A protein surface that mixes charged groups, hydroxyls and small nonpolar patches poses a chemical problem: a binder must fit its shape while compensating for the water it strips from polar atoms. Here that surface, made of helices and a loop, belonged to a predicted transcriptional regulator from Clostridia, and the binder was an antibody Fv. All structures and binding outcomes were computational estimates, and none was measured.

Target sequence: MISYKPLFETMSAKGITSYALFKKGFPKATYYSIRKGNSVSTNTINQLCKILKCSVSDIIEYVEDEE

Starting Fv: VH: EVQLVESGGGLVQPKGSLKLSCAASGFTFSDEFMNWVRQAPGKGLEWVARIVTKKHNYVTYYADSVKDRFTISRDDSQSMLYLQMNNLKTEDTAMYYCVRDFSDYWGQGTSVTVSS VL: DIQMTQSPASLSASVGETVTITCRASGNVDGWLAWFQQKQGKSPQLLVYNADKLADGVPSRFSGSGSGTQYSLKINSLQPEDFGSYYCQHYYQMPPTFGGGTKLEIK

Predicted structure:
Amino acid sequence: MISYKPLFETMSAKGITSYALFKKGFPKATYYSIRKGNSVSTNTINQLCKILKCSVSDIIEYVEDEE
Amino acid sequence: EVQLVESGGGLVQPKGSLKLSCAASGFTFSDEFMNWVRQAPGKGLEWVARIVTKKHNYVTYYADSVKDRFTISRDDSQSMLYLQMNNLKTEDTAMYYCVRDFSDYWGQGTSVTVSS
Amino acid sequence: DIQMTQSPASLSASVGETVTITCRASGNVDGWLAWFQQKQGKSPQLLVYNADKLADGVPSRFSGSGSGTQYSLKINSLQPEDFGSYYCQHYYQMPPTFGGGTKLEIK
């Protein structure tokens, strides 16, 4: 599965709250969709990288599914 | 299995120094943010310090109560977390816990007593 | 800094009862909140993270809820092993502060 754990770690490490992300133009609805674990477009990943000044691996990672 | 084992606690006089260690195993230590949390006898939990990973330039954070007296550090090659405590005060008397970030794993703690 | 006000500070209950513990944050923590159980003489253990997610191995009689500044931990049908201290902690921003704790005692 694709995990957003790197995104939240990057925000935490840089001291960036969700409120600060919204002030930089990131949509609230998209952020809360990410919080629920929903998939997003690559355009959304591009926007996060631009706002957070980071790479794709700082936003998402692949985690092998459990069974 | 994830394990965090603290050591280096003991009895120390006010204005003294002490260095705590935490040995980590069972996970990729270099990928995880690490914390120290303390608990004074019969009291609640207090966050003390945090250190992030190399990827995030080892940025550190401190509670105001310990700022400029305590230094958190890590050795990723040995999977060790440290807390250098200087200019100790009686109010620093507590059990000190090594804690993996998102607080999902806690060590058993090491006891520090600051007393004349 | 965001302060966490936890209530009640202590409570007594019988096995089989349902209890609720609350935390109020002095500012929005946006669901970045965890609950911990600490049994006497032991390290704290994670019960609930992200306000309402059960940690692995935690019984379903525990549940978390809340949003914004108000959060609750509910324990249905108390068991003997549930007595001890409970703490909330936010991790929305630095510093990640704890509530003052709630001591749950057997009646």

Numbering is sequential along each chain, and binder residues are labelled heavy or light. At the start, heavy Phe33, Arg50 and His56 met a target helix bearing Glu9, Thr10, Ser12 and Ala13. Light Asp30 and Trp32 gathered around target Arg35. Each mutant was compared with the baseline, the best design up to that point.

## Mutant 1

Heavy Glu32→Tyr + heavy Arg50→His + light Trp32→Glu scored far below the starting design. The original residues had supplied, respectively, a salt bridge to target Lys5, a hydrogen bond to Ser12, and packing against Phe8 and Arg35. The mutant could not be placed reliably on the target, and no single swap could be blamed.

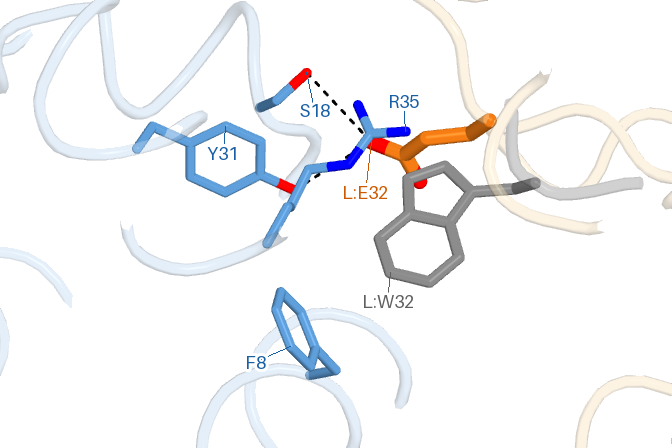
Light Trp32→Glu is shown with the old side chain gray, the new one orange, and target Phe8, Ser18, Tyr31 and Arg35 blue. In every panel, a dashed line is a polar contact in that particular model; the discussion ignores those that don't recur across predictions.

## Mutant 2

Heavy Asp31→Lys was predicted to boost binding and was kept. The aspartate had made no steady contact, and the lysine only grazed target Glu9. A positive charge may have suited that acidic neighbor better. Elsewhere, light Tyr92 gained a hydrogen bond to target Ser18.

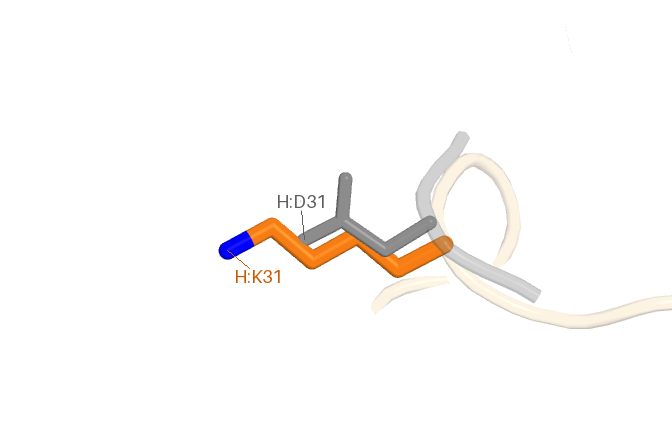
Heavy Asp31→Lys is shown with no target residue near enough to draw.

## Mutant 3

The swap heavy Phe33→Leu was predicted to diminish binding sharply. The ring had rested against target Glu9 and Ala13, whereas leucine yielded no dependable model of the complex. Its shorter, forked side chain may have fitted this stretch of helix poorly.

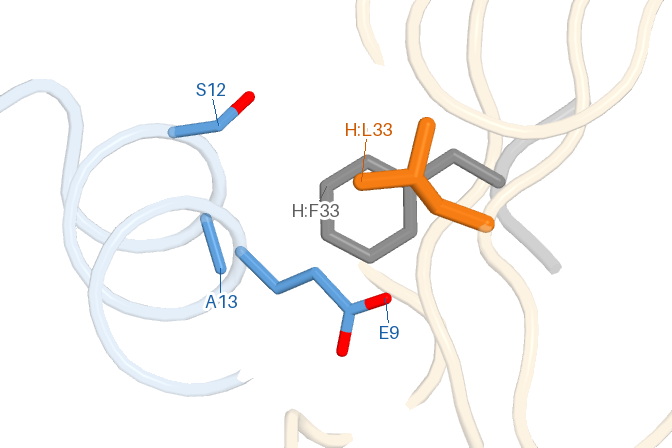
Heavy Phe33→Leu appears beside target Glu9, Ser12 and Ala13.

## Mutant 4

Heavy Phe33→Leu + heavy Arg50→His scored far below the baseline. Again no convincing complex emerged. Histidine probably lacked arginine's reach toward target Ser12, but leucine alone had already caused a large drop, so histidine's share was unknown.

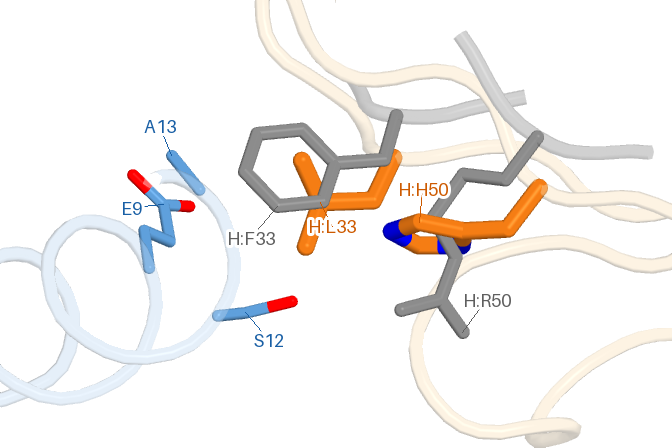
Heavy Phe33→Leu + heavy Arg50→His appear with target Glu9, Ser12 and Ala13.

## Mutant 5

With heavy His56→Phe + light Pro96→Tyr, the design scored above the baseline, and both swaps were carried forward. Phenylalanine covered target Thr10 and Ala13 as histidine had, but with a less polar ring. Tyrosine formed a hydrogen bond to target Ser12 where proline had made no lasting contact, and heavy Arg50 gained one to that serine's backbone. Either swap could have produced the gain.

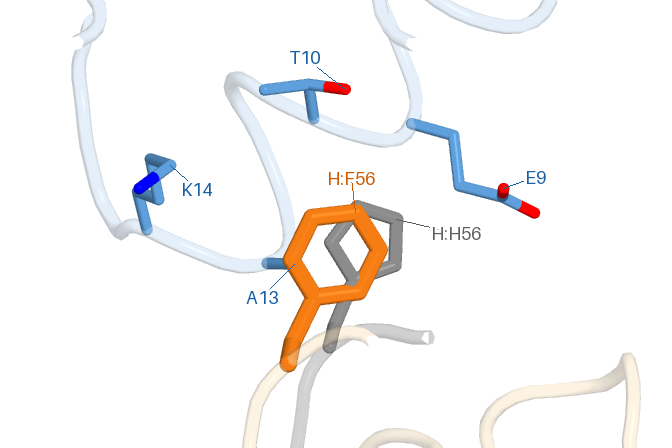
Heavy His56→Phe is drawn with target Glu9, Thr10, Ala13 and Lys14.

## Mutant 6

Heavy Lys55→Ala + light Tyr92→Gln greatly diminished predicted binding. The lysine had formed a salt bridge with target Asp58, which alanine could not make. The tyrosine had lain against target Thr17 while hydrogen bonding to Ser18 and the backbone of Tyr19. With both replaced, the binder's position became uncertain.

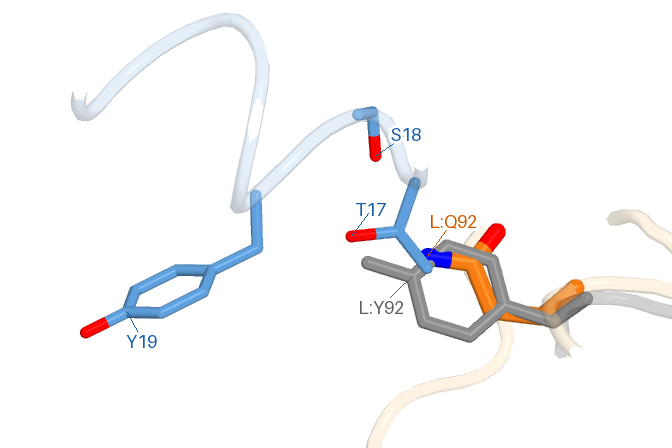
Light Tyr92→Gln is overlaid on the earlier design's pose beside target Thr17, Ser18 and Tyr19.

## Mutant 7

The pair heavy Phe56→Tyr + light Tyr92→Asn scored below the baseline. The new heavy tyrosine kept the packing and added a hydrogen bond to target Thr10. The light asparagine, however, only brushed target Thr17 and lost the bonds to Ser18 and Tyr19. That loss plausibly outweighed the added bond.

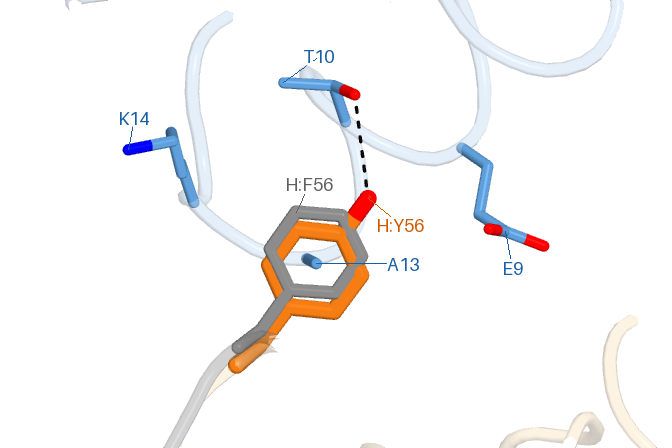
Heavy Phe56→Tyr is shown near target Glu9, Thr10, Ala13 and Lys14.

## Mutant 8

Predicted binding fell steeply with heavy Arg50→Glu + light Trp32→Leu. One swap shortened and reversed the charge of a side chain that had donated hydrogen bonds to target Ser12. The other removed the broad ring lying against target Phe8 and Arg35. No trustworthy arrangement of the partners remained.

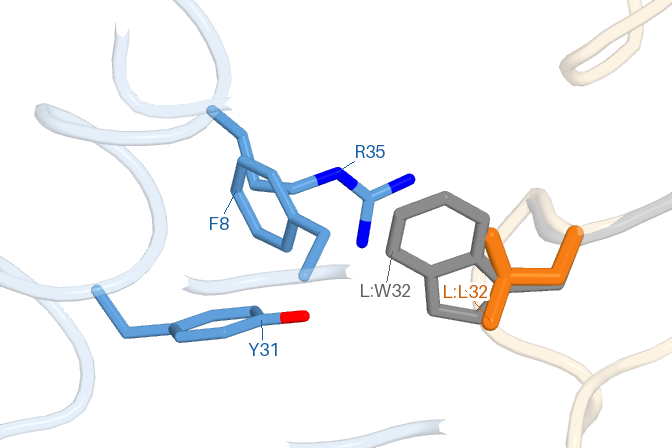
Light Trp32→Leu is overlaid on the earlier design's pose with target Phe8, Tyr31 and Arg35.

## Mutant 9

Heavy Asp101→Glu + heavy Phe102→Tyr + light Tyr92→Ala was predicted to diminish binding. Either acid at heavy 101 merely skimmed target Ser12, while heavy 102 traded packing on Ser12 for glancing contact with it and Phe8. Alanine lost all of light Tyr92's contacts, a likely cost, though it was not tested alone.

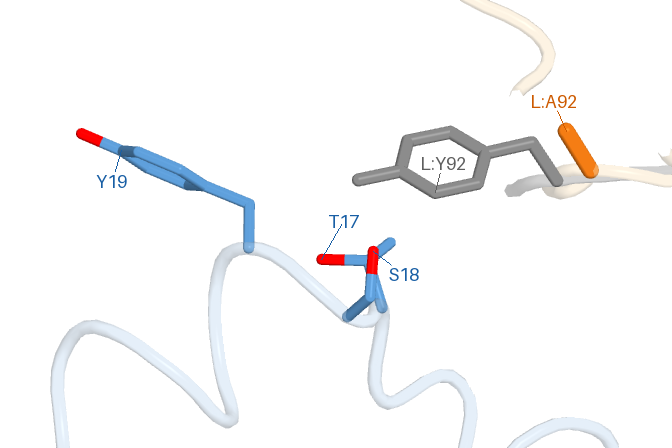
Light Tyr92→Ala appears with target Thr17, Ser18 and Tyr19.

## Mutant 10

Heavy Phe33→Met scored about level with the baseline, which stayed unchanged. Methionine preserved the packing against target Glu9 and Ala13. An aromatic ring thus seemed unnecessary, and a flexible, unbranched chain may have fitted where leucine did not.

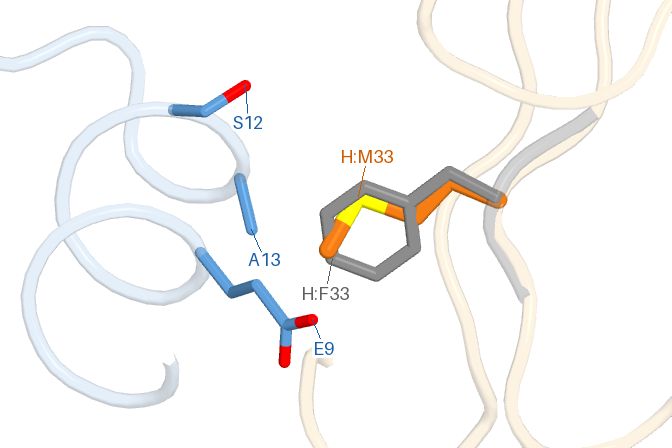
Heavy Phe33→Met is drawn beside target Glu9, Ser12 and Ala13.

## Mutant 11

Heavy Phe33→Met + heavy Arg50→Lys was predicted to boost binding and became the baseline. Methionine retained its predecessor's packing, lysine kept both hydrogen bonds to target Ser12, and heavy Phe56 now also reached target Lys14. Since methionine alone had been neutral, the gain appeared to come from lysine, by itself or in partnership with methionine.

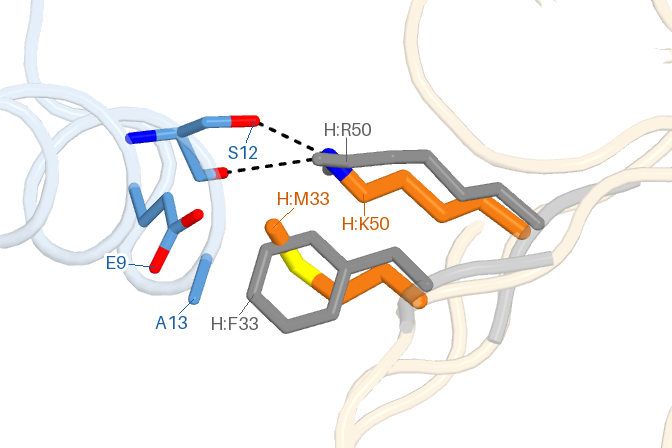
Heavy Phe33→Met + heavy Arg50→Lys are shown with target Glu9, Ser12 and Ala13.

## Mutant 12

The combination heavy Met33→Leu + light Gly31→Pro scored far below the baseline. Leucine kept contact with target Ala13 but exchanged Glu9 for Ser12. Proline pressed against target Arg35, which glycine had scarcely reached, and heavy Asp101 gained a hydrogen bond to target Ser12. However, light Asp30 lost its hydrogen bonds to target Ser18, Tyr32 and Arg35. The rigid proline next door may have distorted that loop, although leucine was also suspect.

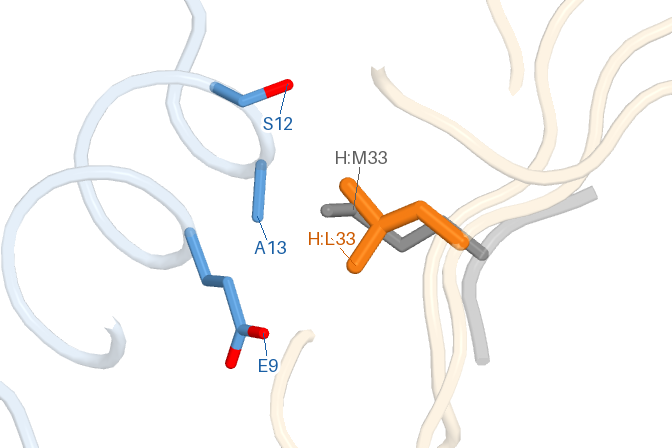
Heavy Met33→Leu appears near target Glu9, Ser12 and Ala13.

## Mutant 13

Heavy Lys50→Thr was predicted to diminish binding severely. Lysine had bonded to both the side chain and backbone of target Ser12, and without it no reliable complex was found. Threonine was probably too short to span the gap, and it also lacked the positive charge.

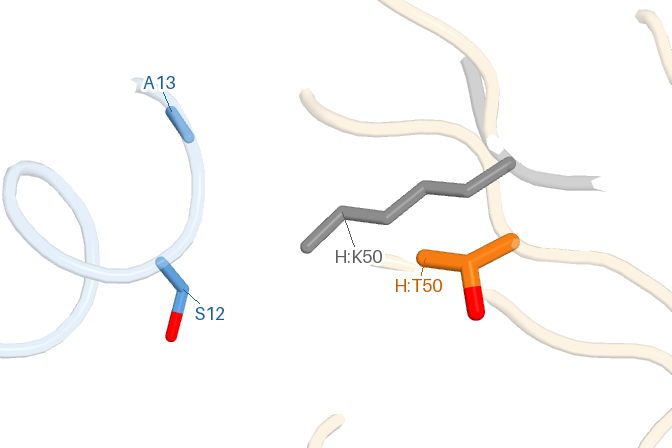
Heavy Lys50→Thr is shown with target Ser12 and Ala13.

## Mutant 14

Light Gln93→Glu left predicted binding essentially unchanged and was not kept. Both side chains made only marginal contact with target Thr17, so the added charge apparently had little to act on.

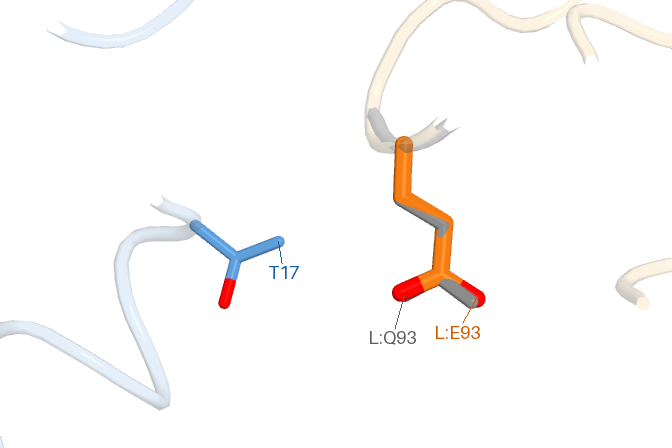
Light Gln93→Glu is drawn beside target Thr17.

## Mutant 15

Heavy Glu32→Trp + heavy Asp101→Tyr + heavy Phe102→Gly scored above the baseline, and all three swaps were retained. Heavy Glu32 no longer held a steady contact by this stage, and tryptophan made none. Tyrosine packed against target Glu9, where aspartate had only grazed Ser12, while glycine gave up phenylalanine's packing on Ser12. Replacing an acid with a ring near Glu9 may have helped, but the contributions were not separated.

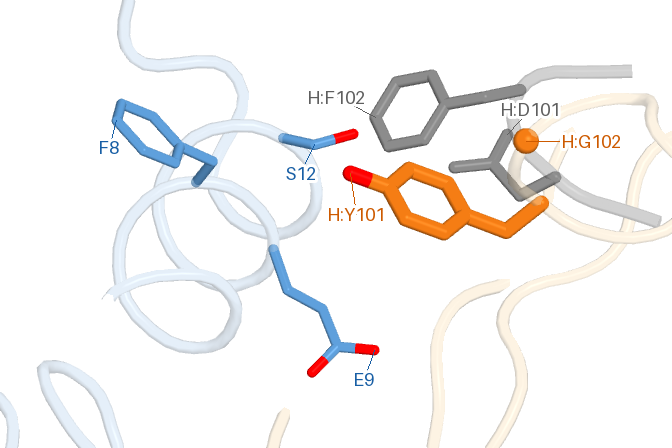
Heavy Asp101→Tyr + heavy Phe102→Gly appear with target Phe8, Glu9 and Ser12.

## Mutant 16

The reversion heavy Phe56→His scored on a par with the baseline, so phenylalanine stayed. Histidine still covered target Thr10 and Ala13 but missed Lys14, suggesting that this extra contact mattered little.

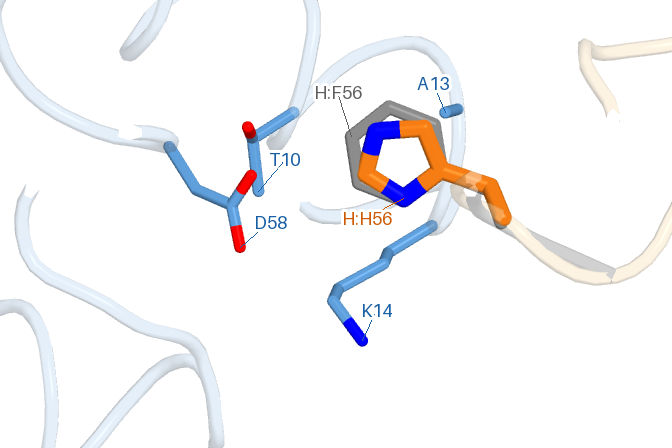
Heavy Phe56→His is shown with target Thr10, Ala13, Lys14 and Asp58.

## Mutant 17

Heavy Phe56→Ile + heavy Tyr101→Lys + light Tyr92→Ile was predicted to diminish binding greatly. Two rings left the target helix carrying Glu9 and Ala13, and a third left target Thr17, taking its hydrogen bonds with it. The mutant had no well-defined placement, and the cost of each swap remained unresolved.

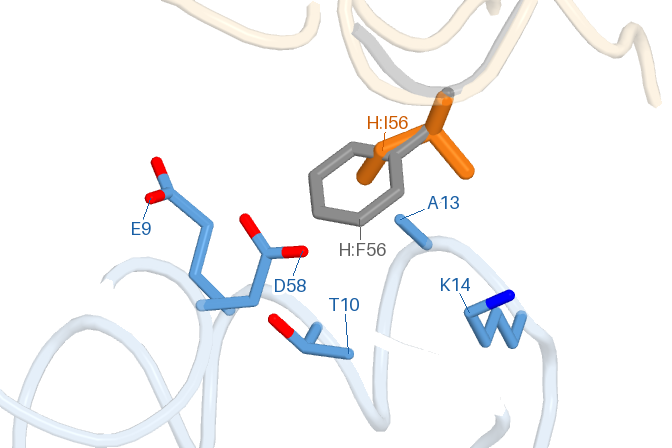
Heavy Phe56→Ile is overlaid on the earlier design's pose near target Glu9, Thr10, Ala13, Lys14 and Asp58.

## The resulting design

Mutant 15 was the best overall and scored far above the start. It carried heavy Asp31→Lys + Glu32→Trp + Phe33→Met + Arg50→Lys + His56→Phe + Asp101→Tyr + Phe102→Gly, together with light Pro96→Tyr.

Final Fv: VH: EVQLVESGGGLVQPKGSLKLSCAASGFTFSKWMMNWVRQAPGKGLEWVAKIVTKKFNYVTYYADSVKDRFTISRDDSQSMLYLQMNNLKTEDTAMYYCVRYGSDYWGQGTSVTVSS VL: DIQMTQSPASLSASVGETVTITCRASGNVDGWLAWFQQKQGKSPQLLVYNADKLADGVPSRFSGSGSGTQYSLKINSLQPEDFGSYYCQHYYQMPYTFGGGTKLEIK

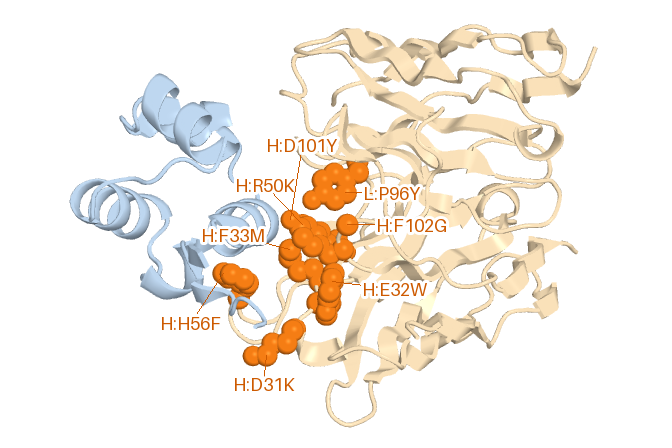
The whole final complex is shown with the target pale blue, the binder pale orange, and side chains changed from the start as orange spheres.

On the heavy chain, the predictions favored a long, positive hydrogen bond donor at position 50 for target Ser12. Around target Ala13 they favored methionine or phenylalanine at heavy 33 and an aromatic ring at heavy 56, supported by packing from heavy Val52 and a hydrogen bond from heavy Tyr61 to the target backbone. The best model also set heavy Tyr101 against target Glu9 and paired heavy Lys55 with target Asp58.

On the light chain, they favored keeping Asp30 for its polar bonds to target Ser18, Tyr32 and Arg35, the broad Trp32 ring for target Phe8 and Arg35, and Tyr92 for target Thr17 through Tyr19. Every mutant replacing light Trp32 or Tyr92 scored lower, as did the one with proline at light 31, though always alongside other swaps. The clearest predicted liabilities were leucine at heavy 33 and the short, uncharged threonine at heavy 50.